# Changing a nanobody against a Halobacteriovorax PqqD family protein

The target, a PqqD family protein from Halobacteriovorax: MSELQINEGLKLQKCDDVVSRKNANDIIVLMKMDDSSSFFKINGVAAEVWDLLSDGKSVKEVLDQLEGEYNVTREVLLGDVSKLITQLVDKNLAVTA

The starting nanobody binder, numbered sequentially along its chain: EVQLLESGGGLVQAGDSLRLSCAASGRTSGIFMAGWFRQAPGKEREFVAAITSVLGFTYYADSVKGRFTISRDNAKNTVYLQMNSLKPEDTAIYYCAATTNPRIFGDLPEEDVNYWGQGTQVTVSS

Predicted starting complex, target first:
Amino acid sequence: MSELQINEGLKLQKCDDVVSRKNANDIIVLMKMDDSSSFFKINGVAAEVWDLLSDGKSVKEVLDQLEGEYNVTREVLLGDVSKLITQLVDKNLAVTA
Amino acid sequence: EVQLLESGGGLVQAGDSLRLSCAASGRTSGIFMAGWFRQAPGKEREFVAAITSVLGFTYYADSVKGRFTISRDNAKNTVYLQMNSLKPEDTAIYYCAATTNPRIFGDLPEEDVNYWGQGTQVTVSS
């Protein structure tokens, strides 16, 4: 069940059973400790978003930082960030805080 | 008002590759997803691939997964479709499409497309 409400105050926390590693190309790999056959890869701007969220930033803080870097509306940014958050929660890689 | 300009179509043989380009101009800041549809002769237009504007989430029709790759260059406001291992059934007019609806879940529905390109013909001979 992933009826997640994404508002600007939302924060995420990586699940305790998930290992996170970043490789030389700034690709972030997440995997569950008890399922070494599955990986979730995060790259590009999504990796930047993951870094900020895992460092305890709220969605608002993520949008504030990204808004200056891209020529898009805040609604477009929120739409994309919401897709990432939904994926992470749906795959049991993170929980809302 | 956004204008989409396609290029890269042509005639190739089965197994060949092509890269389509779609350059966007105008008020592009509201574009949430951009991508490609195609229409083969006598068929309804169908979704091929789409990519989101910032985080780059990609969506592909099952018929092209593993063979086609969508990408974008934000600095050029351009979306690309790299088409590898082309088959005669890929023959179609390919249309660039964009939506301003940031609530699209999954593939880009045709009814949510706000802007269309003129179409570029791709013909794959056997």

All structures and outcomes here are predictions from a model, and none has been checked by experiment.

## 1. S53F

With the starting design as the current lead, what happens when binder Ser53 in CDR2 becomes phenylalanine?

S53F is predicted to be severely damaging and is dropped. Ser53 only grazes the target's Val72, Val76 and Asp80, and with phenylalanine the model finds no reliable binding arrangement. There may be too little room for a ring.

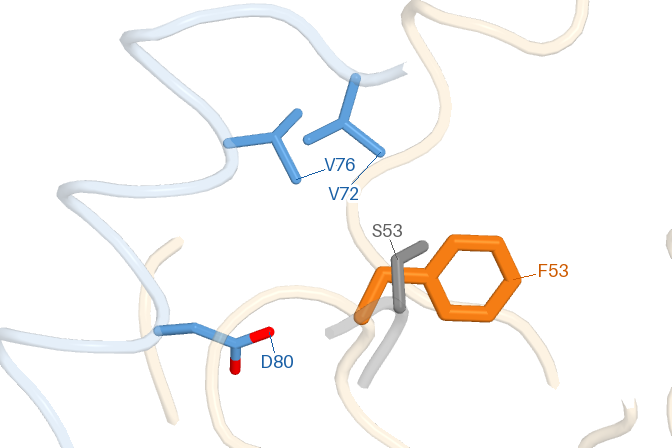
S53F laid onto the earlier pose near Val72, Val76 and Asp80, with the old side chain gray, the new one orange and target residues blue. Dashes in these pictures mark polar contacts in a single prediction; the text goes by what most predictions agree on, which may be fewer bonds.

## 2. G30L

How does leucine fare in place of binder Gly30 in CDR1?

G30L comes out far behind in the prediction and is discarded. Gly30 brushes the target's Thr73 and Val76, but the variant cannot be placed with confidence. A branched, nonpolar side chain may fit this spot poorly, though the contacts do not show why.

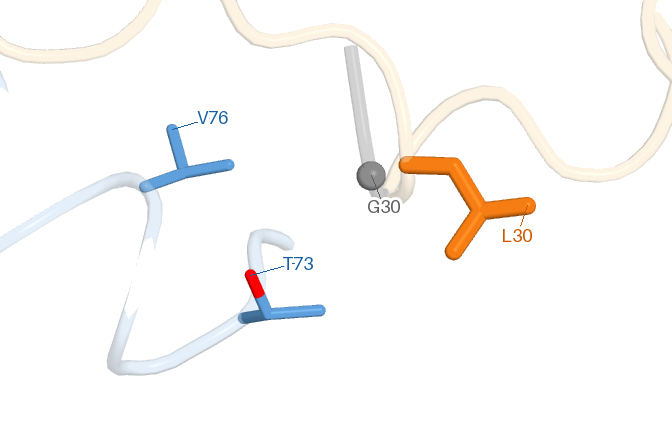
G30L overlaid on the earlier pose beside target Thr73 and Val76.

## 3. T52S

What does removing a methyl group from binder Thr52 in CDR2 do?

T52S is predicted to destabilize the complex greatly, so threonine stays. Thr52 hydrogen-bonds to the target's Asp80 and rests against Asp80 and Lys83. Serine retains a hydroxyl yet yields no dependable complex, suggesting that the methyl supplies packing or holds the hydroxyl in position.

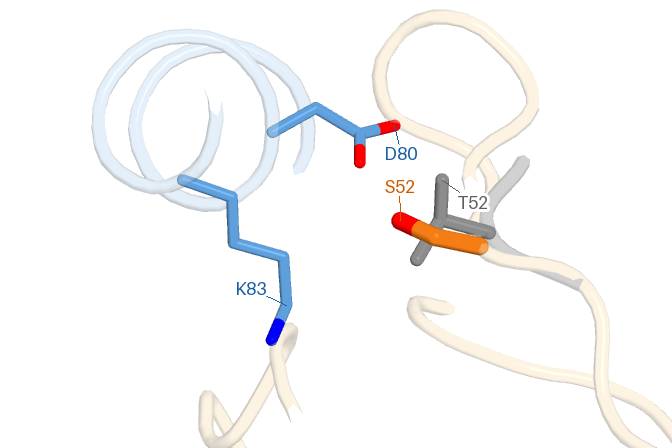
T52S overlaid on the earlier pose with target Asp80 and Lys83.

## 4. D112K

What follows from reversing the charge of binder Asp112 in CDR3?

D112K is predicted to be advantageous and becomes the current lead. Neither aspartate nor lysine touches the target consistently, so contacts do not explain the gain. Longer-range electrostatics or an effect on loop shape could be responsible.

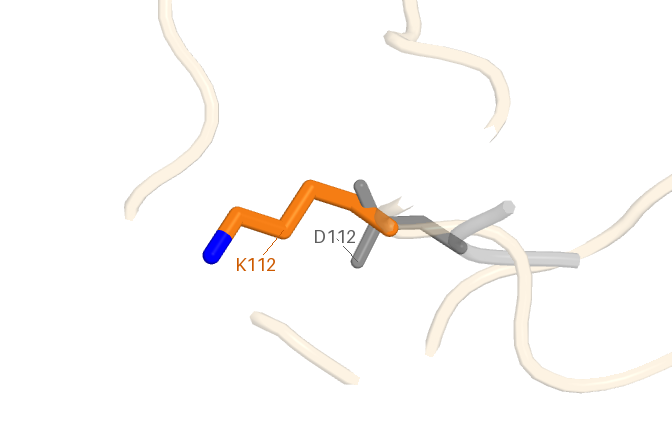
D112K, with no target residue close enough to be drawn.

## 5. S29A/F32W/F57W

How does the binder respond to alanine at 29 and tryptophans at 32 and 57?

S29A/F32W/F57W is far less likely to bind, by the model, and is set aside. Binder Ser29 lies against the target's Asn71 and Val72, with a backbone hydrogen bond to Thr73. Binder Phe32 covers target Val76, Gly79, Asp80 and Lys83, while Phe57 covers target Lys83, Leu84 and Gln87. The variant's placement is uncertain. Larger rings may crowd the helical surface, but no change can be singled out.

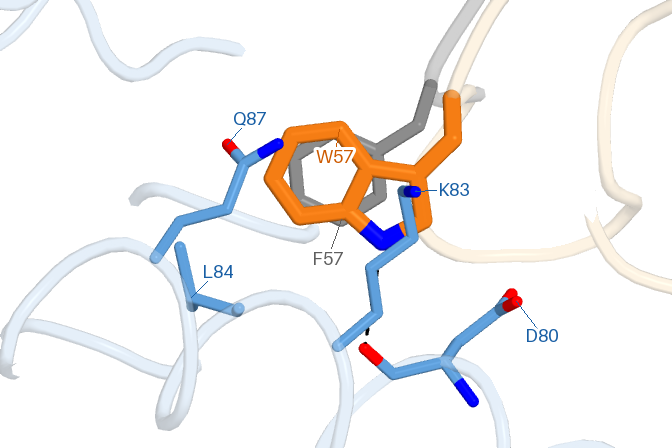
F57W with target Asp80, Lys83, Leu84 and Gln87.

## 6. S53L

What does leucine do at binder position 53?

S53L is predicted to bind much more weakly and is rejected. Of serine's light contacts with target Val72, Val76 and Asp80, leucine keeps only the one with Asp80, and neighboring binder Val54 loses target Tyr70. As with phenylalanine, the added bulk may displace the loop.

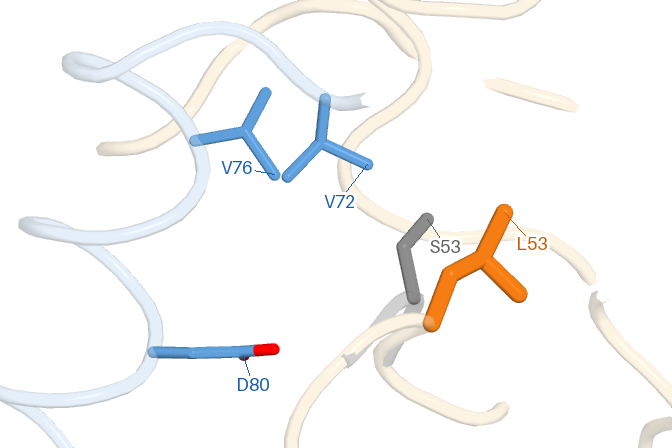
S53L near target Val72, Val76 and Asp80.

## 7. F32W/Y59F/G106L

What comes of changing one residue in each of the binder's CDRs?

F32W/Y59F/G106L falls far behind in the prediction, leaving the current lead unchanged. The model no longer settles on a complex. Tryptophan enlarges the ring lying over target Val76, Gly79, Asp80 and Lys83. Y59F removes the hydroxyl that can account for Tyr59's hydrogen bond to target Lys83, and G106L adds bulk where glycine just reaches that lysine. Any of these could contribute.

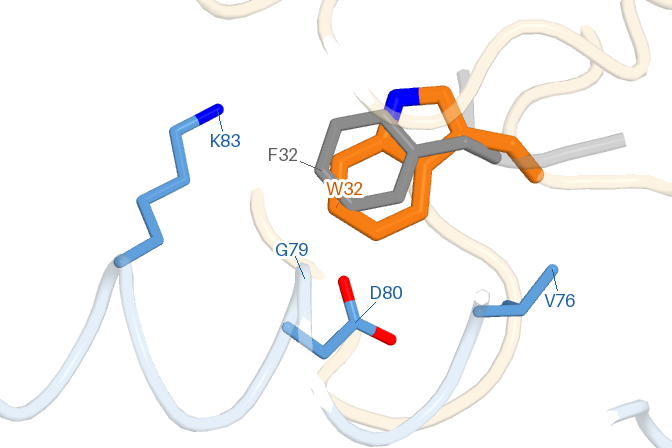
F32W with target Val76, Gly79, Asp80 and Lys83.

## 8. T52A/I104V/F105L

What if the binder's side chains at 52, 104 and 105 all shrink?

T52A/I104V/F105L is predicted to be highly damaging and is not kept. In the current lead, binder Ile104 hydrogen-bonds through its backbone to target Lys83, and Phe105 leans on target Thr86. The variant has no trustworthy placement. Alanine cannot reproduce Thr52's side-chain hydrogen bond to target Asp80, which makes it a plausible cause given step 3, though it is not isolated here.

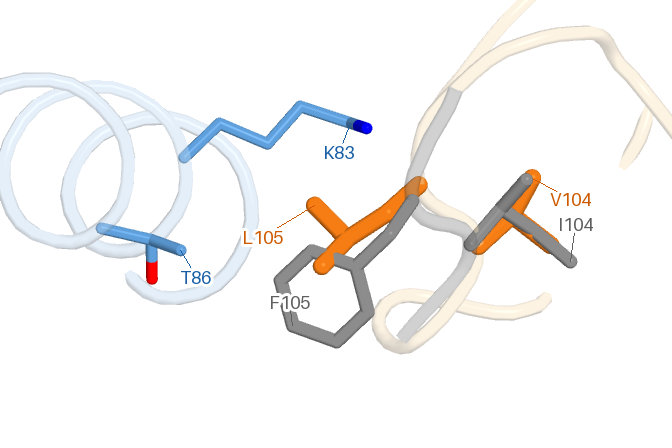
F105L and I104V overlaid on the earlier pose near target Lys83 and Thr86.

## 9. I31E

What is the effect of a negative charge at binder position 31 in CDR1?

I31E is predicted to destabilize the complex severely, so isoleucine remains. Ile31 only skims the target's Val76, yet glutamate leaves the binding arrangement unresolved. A charge may be costly beside this nonpolar residue, or isoleucine may help shape CDR1.

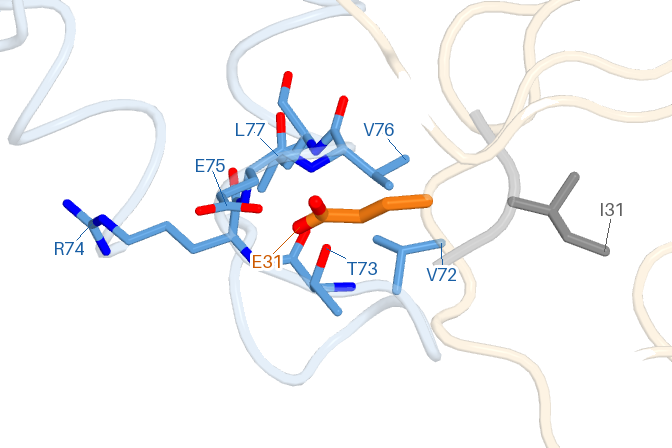
I31E overlaid on the earlier pose beside the target stretch from Val72 to Leu77.

## 10. F57L

How does leucine compare with binder Phe57 in CDR2?

F57L is predicted to bind more tightly and joins D112K in the current lead. Leucine keeps phenylalanine's contacts with target Lys83 and Leu84 but gives up Gln87. Binder Tyr59 now hydrogen-bonds to that glutamine and rests against target Lys83, which also gains a hydrogen bond from the backbone of binder Gly106. The smaller side chain may preserve nonpolar packing while letting its neighbors settle closer.

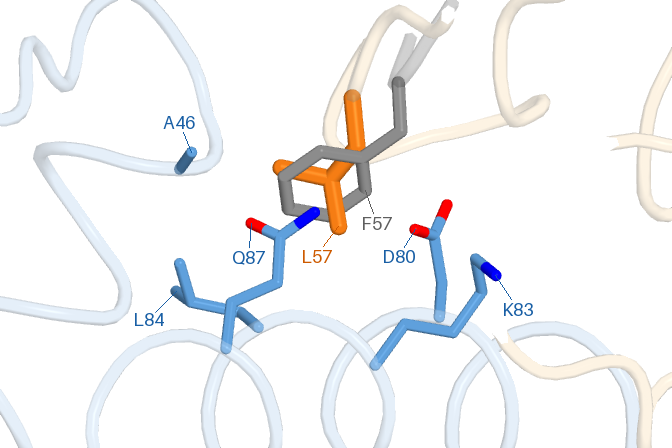
F57L with target Ala46, Asp80, Lys83, Leu84 and Gln87.

## 11. F105N

What happens when binder Phe105 in CDR3 becomes a polar asparagine?

F105N is predicted to be tolerated, performing about the same, and the current lead stands. The ring's contact with target Thr86 disappears, and asparagine only brushes target Lys83. That aromatic contact seems to contribute little.

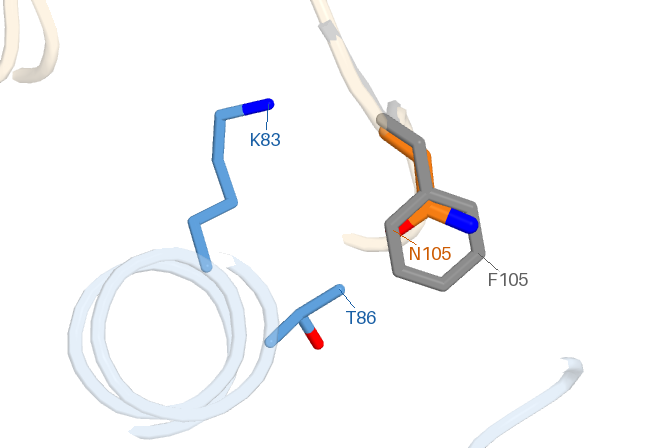
F105N near target Lys83 and Thr86.

## 12. F32Y/L55H/P102A

How does the binder fare with more polar residues at 32 and 55 and alanine at 102?

F32Y/L55H/P102A is much less likely to bind, by the model, and is dropped. Binder Leu55 nestles among target Ala46, Val49, Val81 and Leu84, and it both touches Asp80 and bonds to it through the backbone. Histidine probably suits that greasy patch poorly. However, tyrosine also adds a hydroxyl to the ring over target Gly79 and Asp80, and alanine replaces the proline against target Glu75. With no convincing complex, these effects cannot be separated.

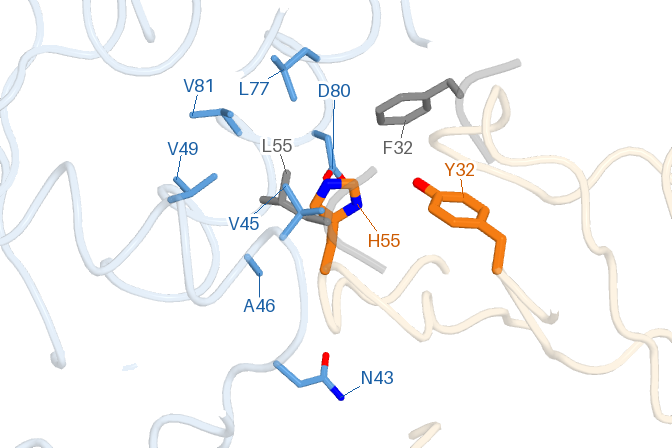
L55H and F32Y with target residues including Ala46, Val49, Asp80 and Val81.

## 13. S29I/I31V/S53N

What results from binder isoleucine at 29, valine at 31 and asparagine at 53?

S29I/I31V/S53N comes out behind in the prediction and is not carried forward. Ile29 still meets target Asn71 and Val72 but lacks serine's backbone hydrogen bond to Thr73. Binder Val31 grazes target Val76 as isoleucine did, while binder Asn53 loses touch with it. The missing hydrogen bond is one possible reason.

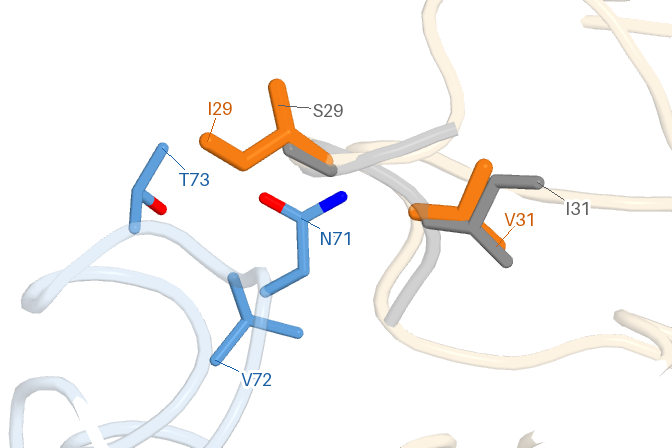
S29I and I31V with target Asn71, Val72 and Thr73.

## 14. L57F/N101D/P102V

What if binder Phe57 returns alongside changes at 101 and 102 in CDR3?

L57F/N101D/P102V is predicted to bind more weakly, so the current lead holds. Phe57 regains target Gln87, while binder Tyr59 loses its bond to Gln87 and its packing against Lys83, and binder Leu55 loses target Val49. Binder residue 101 stays without a lasting contact, Val102 adds target Val76 to Glu75, and Phe105 gains target Lys83. The pattern partly reverses step 10, suggesting a cost from phenylalanine, although the CDR3 changes may share it.

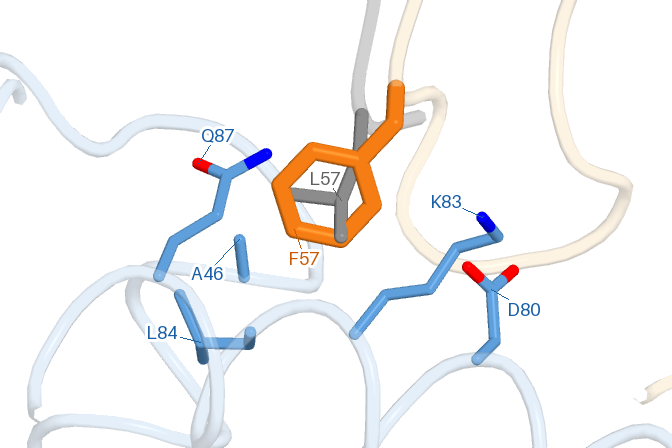
L57F with target Ala46, Asp80, Lys83, Leu84 and Gln87.

## 15. G30H/Y59T/F105P

What do histidine at 30, threonine at 59 and proline at 105 do for the binder?

G30H/Y59T/F105P is predicted to stabilize the complex, and all three enter the current lead. His30 rests on target Thr73, where glycine only brushed Val76. Pro105 trades phenylalanine's contact with target Thr86 for a backbone hydrogen bond to Lys83. Meanwhile, Thr59 gives up tyrosine's bonds to target Lys83 and Gln87, and binder Phe32 loses target Val76 and Lys83.

Proline may steady CDR3, and a flat, polar histidine may suit the target loop better than leucine did in step 2. The credit belongs to the combination.

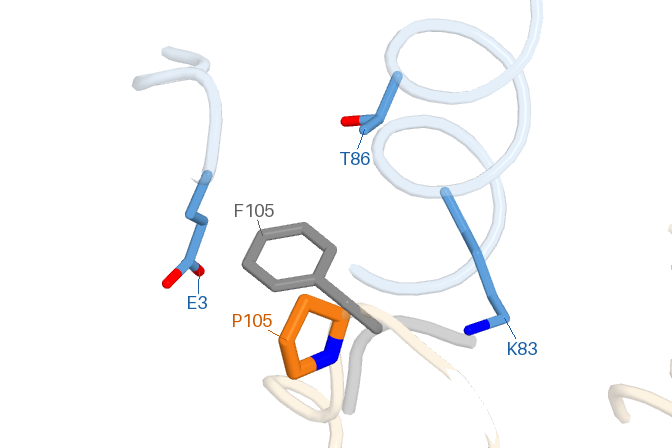
F105P with target Glu3, Lys83 and Thr86.

## 16. S29W/V54A/L57F

How does the binder take to rings at 29 and 57 with alanine at 54?

S29W/V54A/L57F is predicted to be very damaging and is discarded. Trp29 keeps the backbone bond to target Thr73, but its packing shifts from Asn71 and Val72 to Val72 and Thr73. Ala54 touches target Leu77 and Asp80 but loses valine's reach to Tyr70 and Val72. Phe57 meets the same target residues as leucine, and binder Gly106 loses its bond to target Lys83. Poorer nonpolar filling at 54 may be part of the cost.

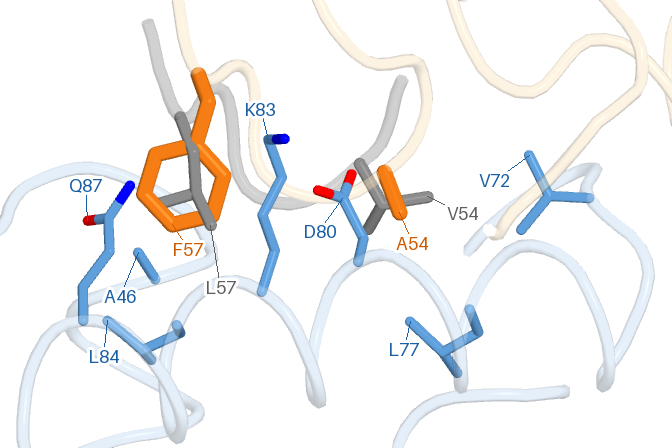
V54A and L57F with target residues including Val72, Leu77, Asp80 and Lys83.

## 17. T28S/F32L/S53R

What follows from smaller binder residues at 28 and 32 and arginine at 53?

T28S/F32L/S53R lands far behind in the prediction and is rejected. Ser28 loses threonine's faint contact with target Asn71, Leu32 exchanges target Gly79 for Val76 while keeping Asp80, and Arg53 presses on target Val72. Binder Val54 gains target Val45, but Pro105 loses its bond to target Lys83. Bulk at 53 is again suspect, though not isolated.

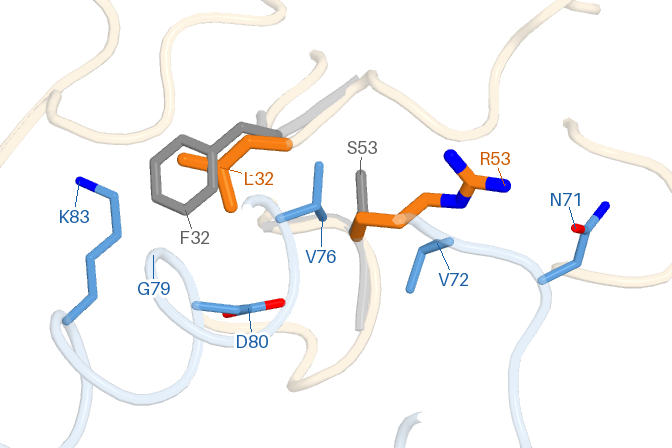
F32L and S53R with target residues including Val72, Val76, Gly79 and Asp80.

## 18. H30G/L57F/P102V

What if binder positions 30 and 57 revert while Pro102 becomes valine?

H30G/L57F/P102V is predicted to bind far more weakly, and the current lead stays. Gly30 only skims target Thr73 and Val76, Phe57 adds target Gln87, and Val102 moves from target Glu75 to Val76. Binder Phe32 recovers target Val76 and Lys83, but Leu55 loses target Val49 and Gly106 loses its bond to target Lys83. The added surface contacts apparently fail to offset those lost.

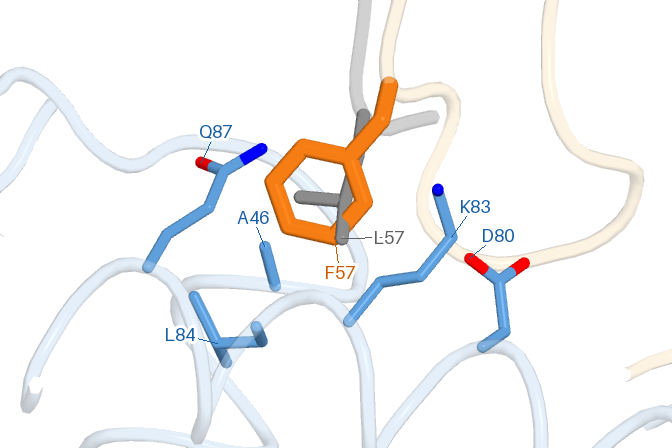
L57F with target Ala46, Asp80, Lys83, Leu84 and Gln87.

## 19. V54K/G56S/P102A

How does the binder respond to lysine at 54, serine at 56 and alanine at 102?

V54K/G56S/P102A is predicted to destabilize the complex greatly and is not kept. Lysine puts a charge where valine meets target Tyr70, Val72 and Leu77. Serine adds a side chain where glycine grazes target Asp80, and alanine replaces the proline against target Glu75. The model cannot place this variant reliably. Burying a charge is a plausible, unproven cause.

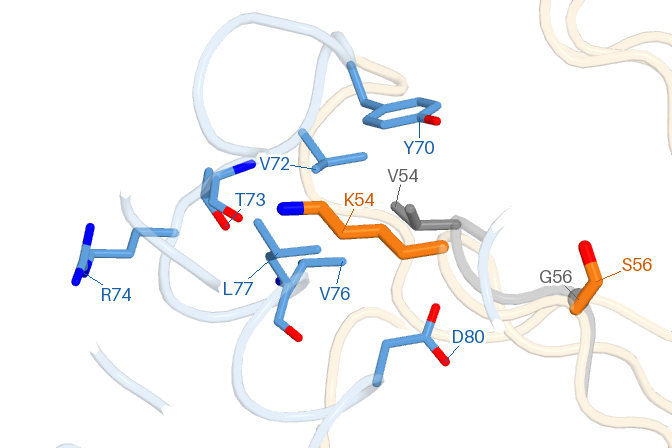
V54K and G56S overlaid on the earlier pose near target residues including Tyr70, Val72, Leu77 and Asp80.

## The resulting design

The best design comes from step 15 and carries G30H/F57L/Y59T/F105P/D112K. It comes out far ahead of the start in the prediction, with a confidently modelled interface.

Its sequence: EVQLLESGGGLVQAGDSLRLSCAASGRTSHIFMAGWFRQAPGKEREFVAAITSVLGLTTYADSVKGRFTISRDNAKNTVYLQMNSLKPEDTAIYYCAATTNPRIPGDLPEEKVNYWGQGTQVTVSS

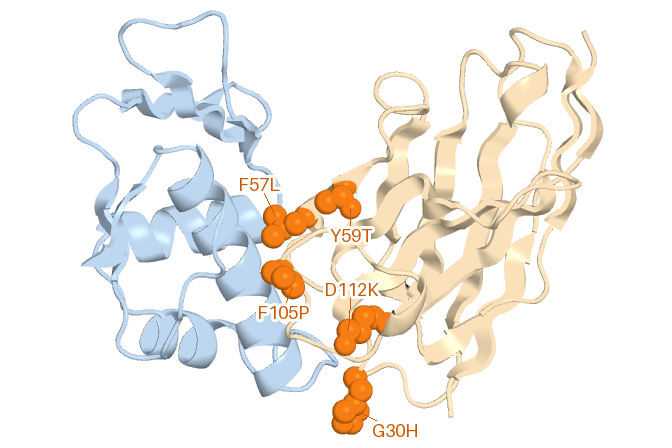
The whole final complex, with the target pale blue, the binder pale orange and side chains that differ from the start as orange spheres.

## What this target wants from a binder

The predictions favor a CDR2 anchored on the target's helical Asp80, with hydrogen bonds from binder Thr52 and the backbones of Val54 and Leu55. They favor medium-sized nonpolar side chains around it: Val54 against target Tyr70, Val72 and Leu77, Leu55 among target Ala46, Val49, Val81 and Leu84, and leucine over phenylalanine at 57, beside target Lys83 and Leu84.

On one flank, the favored CDR1 follows the target's loop, with small Ser29 bonding through its backbone to Thr73 and His30 resting on that threonine, while Phe32 covers target Gly79 and Asp80. On the other, the backbones of binder Ile104, Pro105 and Gly106 hold target Lys83, and Pro102 meets target Glu75. Rings at binder positions 59 and 105 appear dispensable, and Lys112 is favored without any lasting contact.

The predictions argue against bulk at binder position 53, serine at 52, leucine at 30 and glutamate at 31, each tested alone. Tryptophan at 32 and polar or charged side chains at 54 and 55 also look unfavorable, though that evidence comes only from combined changes.